The target is a carboxypeptidase regulatory-like domain-containing protein from Aquimarina.

Target sequence: MRSLLLLLFVATFLVSCKSQQKGEALSGNEDIEAITEDELLTGKVLGKRKKKMEYVAVKLVVDENTCMKAYTDKDGLYDFLINPSKLKADSYFEFVYKGYVKKQIPYSEIAENGTITLSTKGDVVTTTDYRLFYEAIRSCKDEL

Starting minibinder: EEPERRFVEGIARLMMEHPEKAFGIIKYLIKRGVSYQVLLKILRELKRKGQPGLVKIALAALQ

Co-folded model of the target and the binder:
């Protein structure tokens, strides 16, 4: 008698704590695809001689108060987890690396899986300004 | 680098083999402290493998 009640209690507790709560949240709500509008925006950065550029600081300026950040990997790739409905018509990207000209691209002009090539022809970003920018955008969001 | 790539590819394969567990897999990785950047690389890998449904599931789990 006592052992059967404990087994029922433990089984109910495990189901509630582990899978029941999460399963009901997923199945009891709208389809996950129908609920989330988030998108993964991926791009690539190349430098001189089409070199894949690691450690490029990428800032997405959403509005005056909101920014997102990414840093390119060894393949020159960056990602942003974005909700397009939260972006403004004047939202834009900034691409910053030492010895290259800072590049700005409106969000409306960025292509999915698009390649950005940085130039050395112009007012290049100094090593000091690159490091300051790189650290400054750490305060931007990783996600919306 | 090479271990991280193998991990990312392994998780993506696991999610493709067990799509009904995909949400839970991502939640588990978050709970175990897998970095946000590694989680995004998993999503990139799923996208590269033509898995938009799994990408949406993973995006929902990241919220």
């Amino acid at each position: 008698m006592r052992s059967l009640l404990l087994l029922l209690f433990v089984a109910t507790f495990l189901v509630s704590c582990k899978s029941q709560q999460k399963g009901e949240a997923l199945s009891g709500n709208e389809d996950i695809e129908a609920i989330t509008e988030d998108e993964l925006l991926t791009g690539k950065v190349l430098g001189k001689r089409k070199k894949k550029m690691e450690y490029v600081a990428v800032k997405l300026v959403v509005d005056e108060n909101t920014c997102m950040k990414a840093y390119t990997d060894k393949d020159g790739l960056y990602d942003f987890l974005i909700n397009p409905s939260k972006l403004k018509a004047d939202s834009y990207f900034e691409f910053v690396y030492k010895g290259y000209v800072k590049k700005q691209i409106p969000y409306s002009e960025i292509a999915e899986n698009g390649t950005i090539t940085l130039s050395t022809k112009g007012d290049v970003v100094t090593t000091t300004d690159y490091r300051l920018f790189y650290e400054a955008i750490r305060s931007c969001k990783d996600e919306l | 680098e090479e271990p991280e790539r193998r991990f990312v590819e392994g998780i993506a394969r696991l999610m493709m083999e067990h799509p009904e567990k995909a949400f839970g897999i991502i939640k588990y990785l978050i709970k175990r402290g897998v970095s946000y950047q590694v989680l995004l690389k998993i999503l990139r890998e799923l996208k590269r493998k033509g898995q938009p449904g799994l990408v949406k599931i993973a995006l929902a789990a990241l919220q």

Every structure and binding change here is a computer prediction, not a measurement.

Problem: If the binder takes on Y28E+G53R, is the pair worth keeping?

Solution: Yes, predicted binding improves, and this variant becomes the incumbent, the best design so far. Neither original residue has a steady partner. Now E28 in helix 2 rests against target F9 and F13, and R53 in helix 4 hydrogen-bonds to target N29. The binder also shifts, and neither mutation can take sole credit.

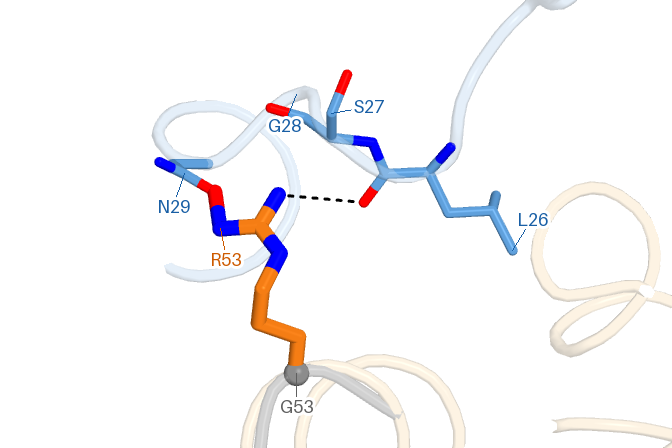
G53R near target L26, S27, G28 and N29, with the old binder laid onto the new pose (old side chain gray, new orange, target blue). In every panel, a dashed line is a polar contact in that particular model; the text counts only contacts that most of the models share.

Problem: Does R5M+Y36G tend to improve or spoil binding?

Solution: It spoils predicted binding badly, leaving no reliable placement for the binder. Removing R5 might ease repulsion from target K74, but glycine strips away the ring that lies against target L81, D142 and E143, along with its hydrogen bond to the D142 backbone.

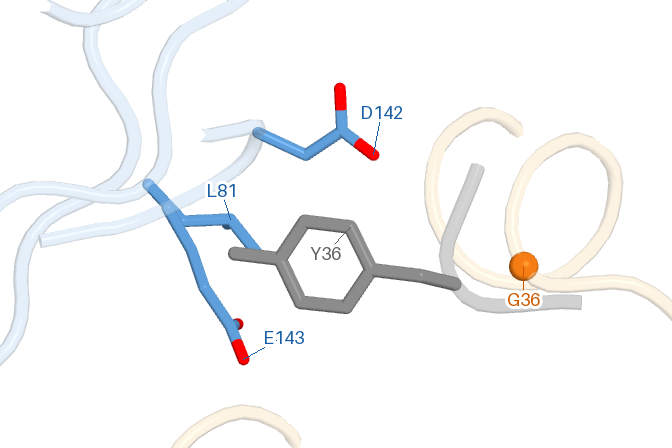
Y36G beside target L81, D142 and E143.

Problem: What should we expect of L29A relative to the incumbent?

Solution: Binding is likely improved, and the mutation stays. L29 in helix 2 leans on target F9, whereas alanine only grazes target F13. The smaller side chain may let helix 1 settle in, since binder F7 and I11 now reach F13 and binder R6 meets target L6.

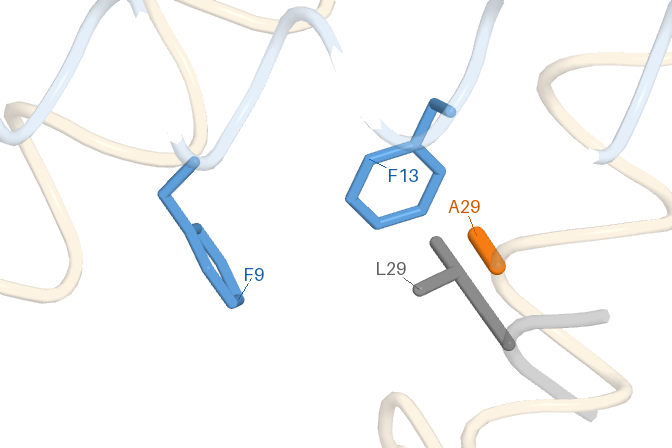
L29A beside target F9 and F13.

Problem: Consider Y36K. Does it raise, lower or preserve binding?

Solution: It lowers predicted binding. Lysine forms a salt bridge with target E143 but gives up tyrosine's packing against target L81, D142 and E143, and hydrogen bonds elsewhere disappear. Complementary charge apparently cannot replace the ring's broad surface.

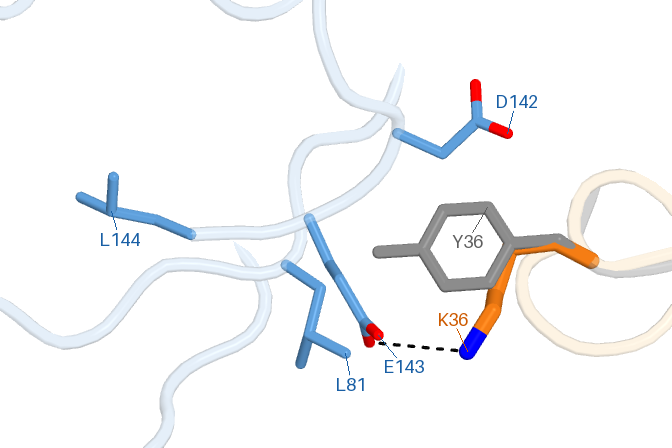
Y36K with target L81, D142, E143 and L144.

Problem: Would H18I be worth adopting?

Solution: No, modelled binding declines. The loop histidine touches target L14, while isoleucine finds no lasting partner, and binder R32 stops packing against target T12. Extra hydrophobicity seems useless if the side chain's shape keeps it from the target.

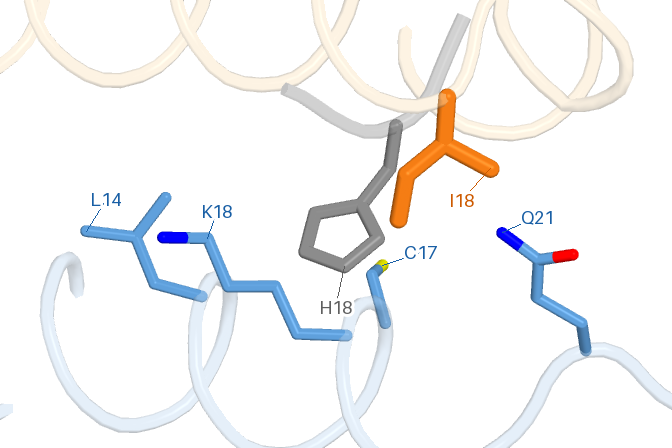
H18I near target L14, C17, K18 and Q21.

Problem: Is E1H+K56D likely to help or harm binding?

Solution: It harms predicted binding severely, and no convincing complex emerges. In the incumbent, E1 lies against target K74, and K56 hydrogen-bonds to the backbone of target D38. Aspartate cannot donate that bond and brings negative charge to an acidic loop, though either mutation could contribute.

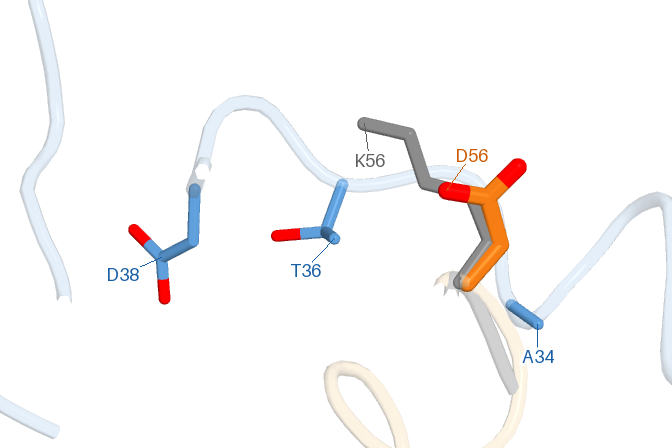
K56D laid onto the incumbent's pose, near target A34, T36 and D38.

Problem: How should K56Y alone compare with the incumbent?

Solution: Binding is likely much impaired, again without a dependable pose. Tyrosine adds no negative charge, so repulsion cannot be the whole story here. Both replacements suggest that lysine's slender, positive side chain suits the backbone of target D38.

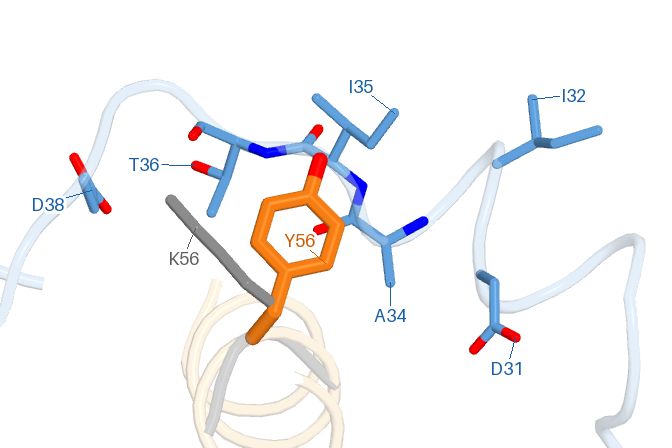
K56Y laid onto the incumbent's pose, near target I32, I35, T36 and D38.

Problem: Take E1S. Does binding rise, fall or hold?

Solution: It falls in the prediction. Serine loses the contact with target K74, and binder R6, L14 and H18 lose their hold on target L6, V10 and L14, respectively. Glutamate may help position helix 1 through its attraction to the lysine.

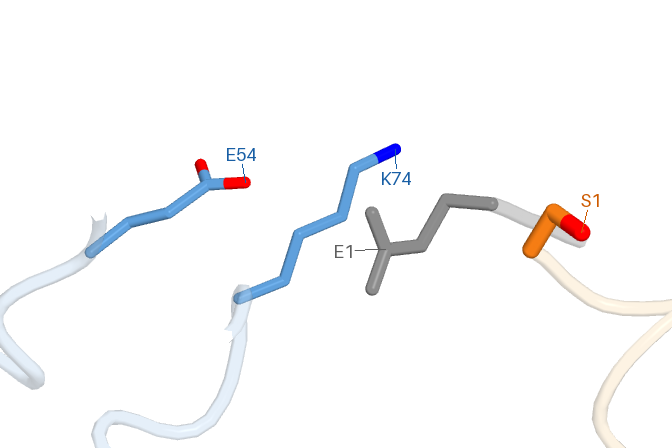
E1S near target E54 and K74.

Problem: If we adopt R6L+L59I, should we keep it?

Solution: Yes, computed binding improves greatly, giving a new incumbent. Leucine at position 6 still meets target L6 but removes a positive charge close to target R2. In helix 4, I59 retains target D38 and L81 and adds T36 and E39. Elsewhere, binder F23 gains target K22 and binder L43 gains target L40. Less repulsion and a snugger fit may both help, but their shares are unknown.

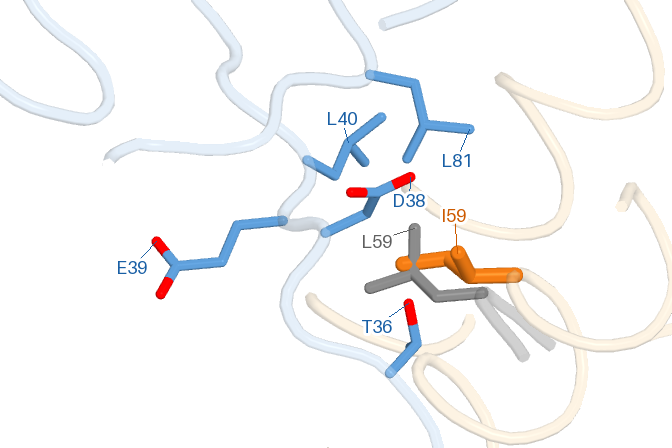
L59I among target T36, D38, E39, L40 and L81.

Problem: Does Y36P tend to strengthen or weaken binding?

Solution: It greatly weakens predicted binding. Proline touches target L144 instead of D142 and E143, and the hydrogen bond to the D142 backbone goes. It may also distort helix 3, and distant contacts suffer, including those of binder K56 with target I35 and T36.

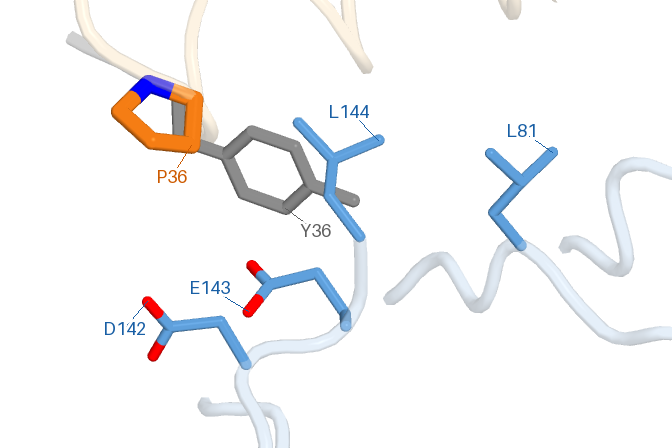
Y36P beside target L81, D142, E143 and L144.

Problem: What is the expected outcome of E20D+I59K?

Solution: Binding is likely far poorer than the incumbent's. D20 trades the packing and backbone hydrogen bond with target E24 for a backbone bond to target Q21. K59 keeps target T36 and L81 and bonds to the D38 backbone, but no longer packs against D38 or E39. The new bonds apparently fail to repay the lost fit.

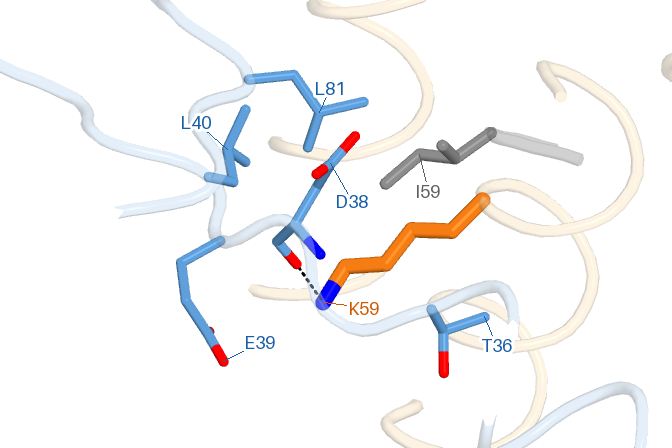
I59K among target T36, D38, E39, L40 and L81.

Problem: Consider Y36D. Is binding raised, lowered or preserved?

Solution: It is lowered sharply in the model. Like proline, aspartate leaves target D142 and E143 for L144. It lacks tyrosine's reach, and those two acidic residues probably repel it.

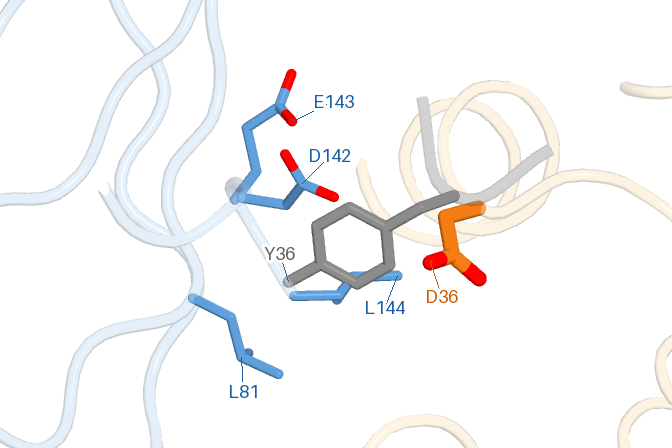
Y36D with target L81, D142, E143 and L144.

Problem: Would K41T+R44M be worth keeping?

Solution: No, predicted binding declines steeply, and the binder cannot be placed with confidence. In helix 3, K41 forms a salt bridge with target D73, while R44 pairs with target D73 and D79 and lies against T42 and L77. Neutral replacements cannot form those bridges, which plausibly explains the loss.

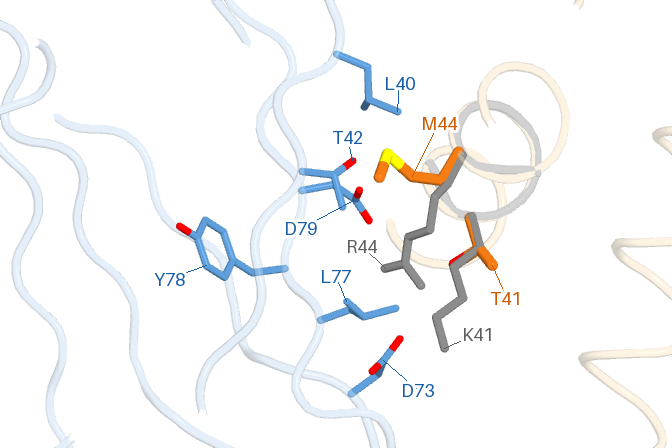
K41T+R44M laid onto the incumbent's pose, near target T42, D73, L77 and D79.

Problem: Should F23H+L40K improve binding or spoil it?

Solution: It is predicted to spoil it badly. F23 spreads across target K22, G23 and L26, whereas histidine offers a hydrogen bond to target E24. K40 keeps contact with target D79 and bonds to its backbone, but helix 1 loses contacts with target L6 and V10. Polar bonds again seem a poor exchange for packing.

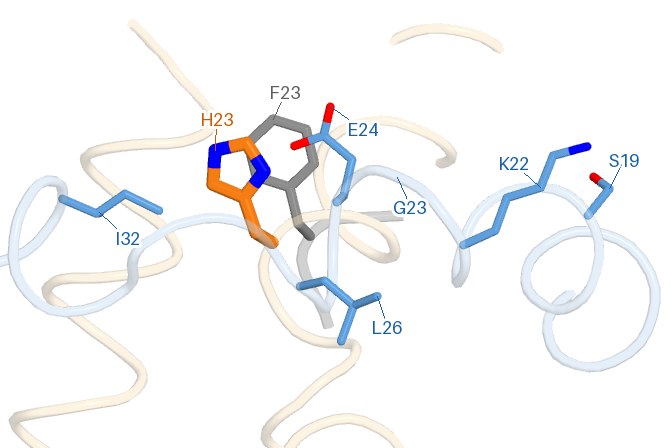
F23H near target K22, G23, E24 and L26.

Problem: Where should Y36F+L40F stand against the incumbent?

Solution: Its expected binding is far weaker. F36 still touches target E143 but loses D142, having no hydroxyl for the backbone bond. F40 keeps target D79 and adds L81. The missing hydroxyl is a reasonable suspect, although extra bulk at position 40 may also cost something.

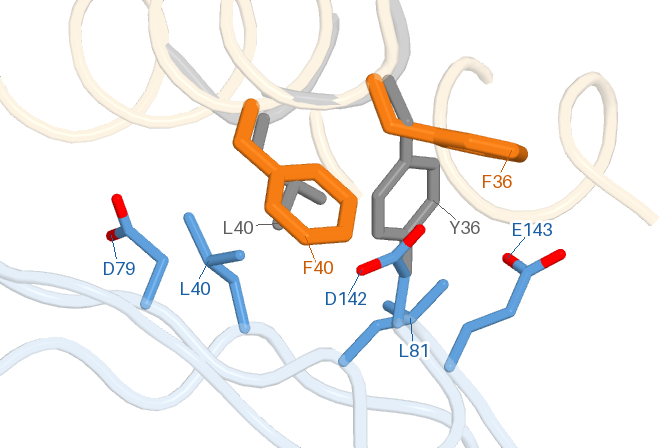
Y36F+L40F with target L40, D79, L81, D142 and E143.

Problem: Take K21Q+I59Q. Does it raise, lower or maintain binding?

Solution: It lowers computed binding. Q21 exchanges target L14 and Q20 for C17, and Q59 keeps only target L81, letting go of T36, D38 and E39. As with lysine, a flexible polar residue seems to fit position 59 less well than isoleucine, though neither is tested alone.

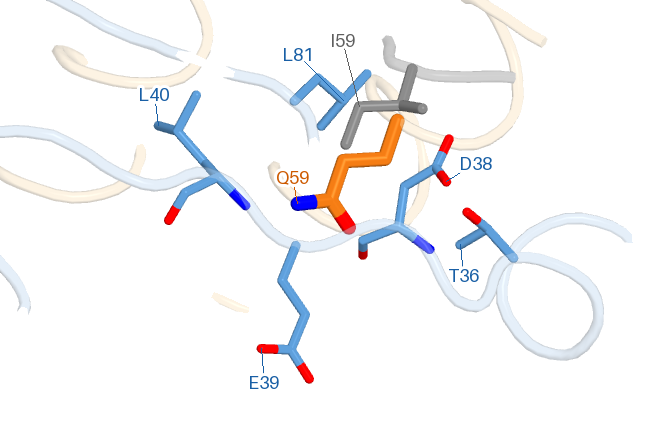
I59Q among target T36, D38, E39, L40 and L81.

Problem: Does F23R+E28Y deserve a place in the design?

Solution: No, predicted binding declines. Arginine abandons target K22, G23 and L26 without finding a stable alternative, and the restored Y28 meets target T12 instead of F13. The binder shifts, and its L6 and F7 lose contacts along the target's first helix, suggesting a disturbance well beyond the mutated sites.

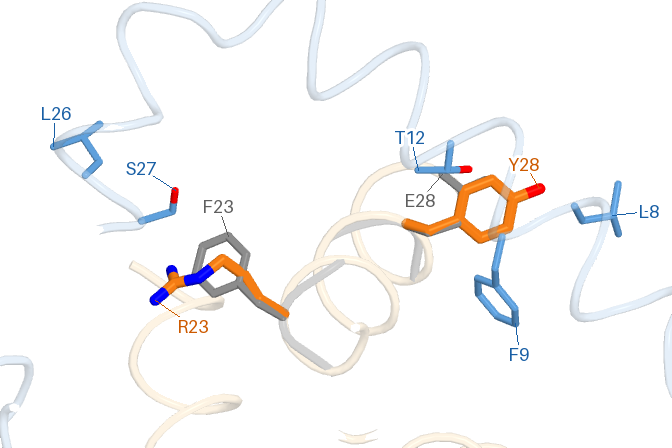
F23R+E28Y near target F9, T12 and L26, with the old binder laid onto the new pose.

Problem: Does L14I+R44K tend to help or hurt binding?

Solution: It hurts modelled binding greatly. Binder I14 loses leucine's contacts with target V10 and L14. K44 preserves the salt bridges to target D73 and D79 but not the packing against T42 and L77. With charge and hydrophobicity largely conserved, shape probably matters at one or both sites.

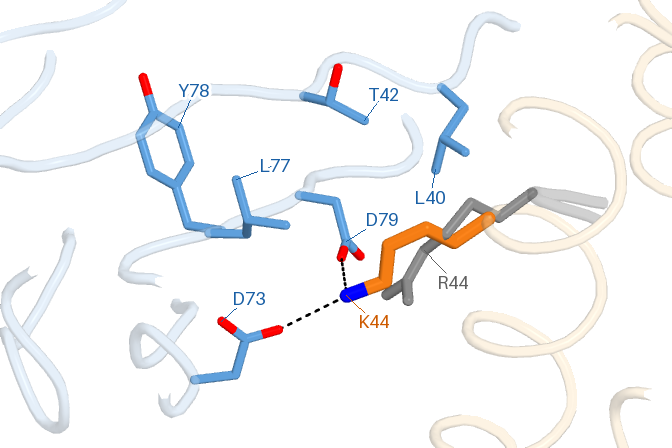
R44K near target T42, D73, L77 and D79.

The best design overall carries R6L+Y28E+L29A+G53R+L59I and is predicted to bind far better than the start, with a confidently modelled interface.

Final sequence: EEPERLFVEGIARLMMEHPEKAFGIIKEAIKRGVSYQVLLKILRELKRKGQPRLVKIAIAALQ

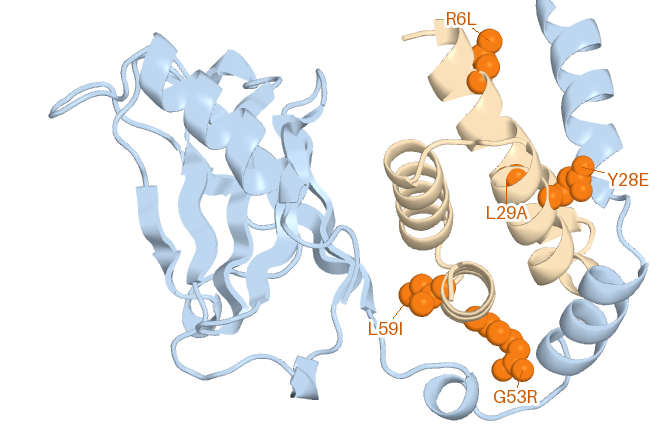
The final complex, with the target pale blue, the binder pale orange and side chains that differ from the start as orange spheres.

The predictions favor a hydrophobic face of binder L6, F7, I11 and L14 against target L6, F9, V10, F13 and L14. Beside it, they favor H18 against target L14, a small residue at position 29 and an aromatic F23 against target K22, G23 and L26.

In helix 3, they favor tyrosine at position 36, offering both a ring and a hydroxyl to target D142, and positive K41 and R44 opposite target D73 and D79. In helix 4, the long, basic R53 and K56 donate hydrogen bonds to the target backbone, while branched I59 fits among target T36, D38, E39 and L81.

They argue against putting like charges together, neutralizing the basic residues that meet acidic patches, and trading fitted packing for an isolated polar bond. Even conservative mutations call for caution where a side chain's shape carries the contact.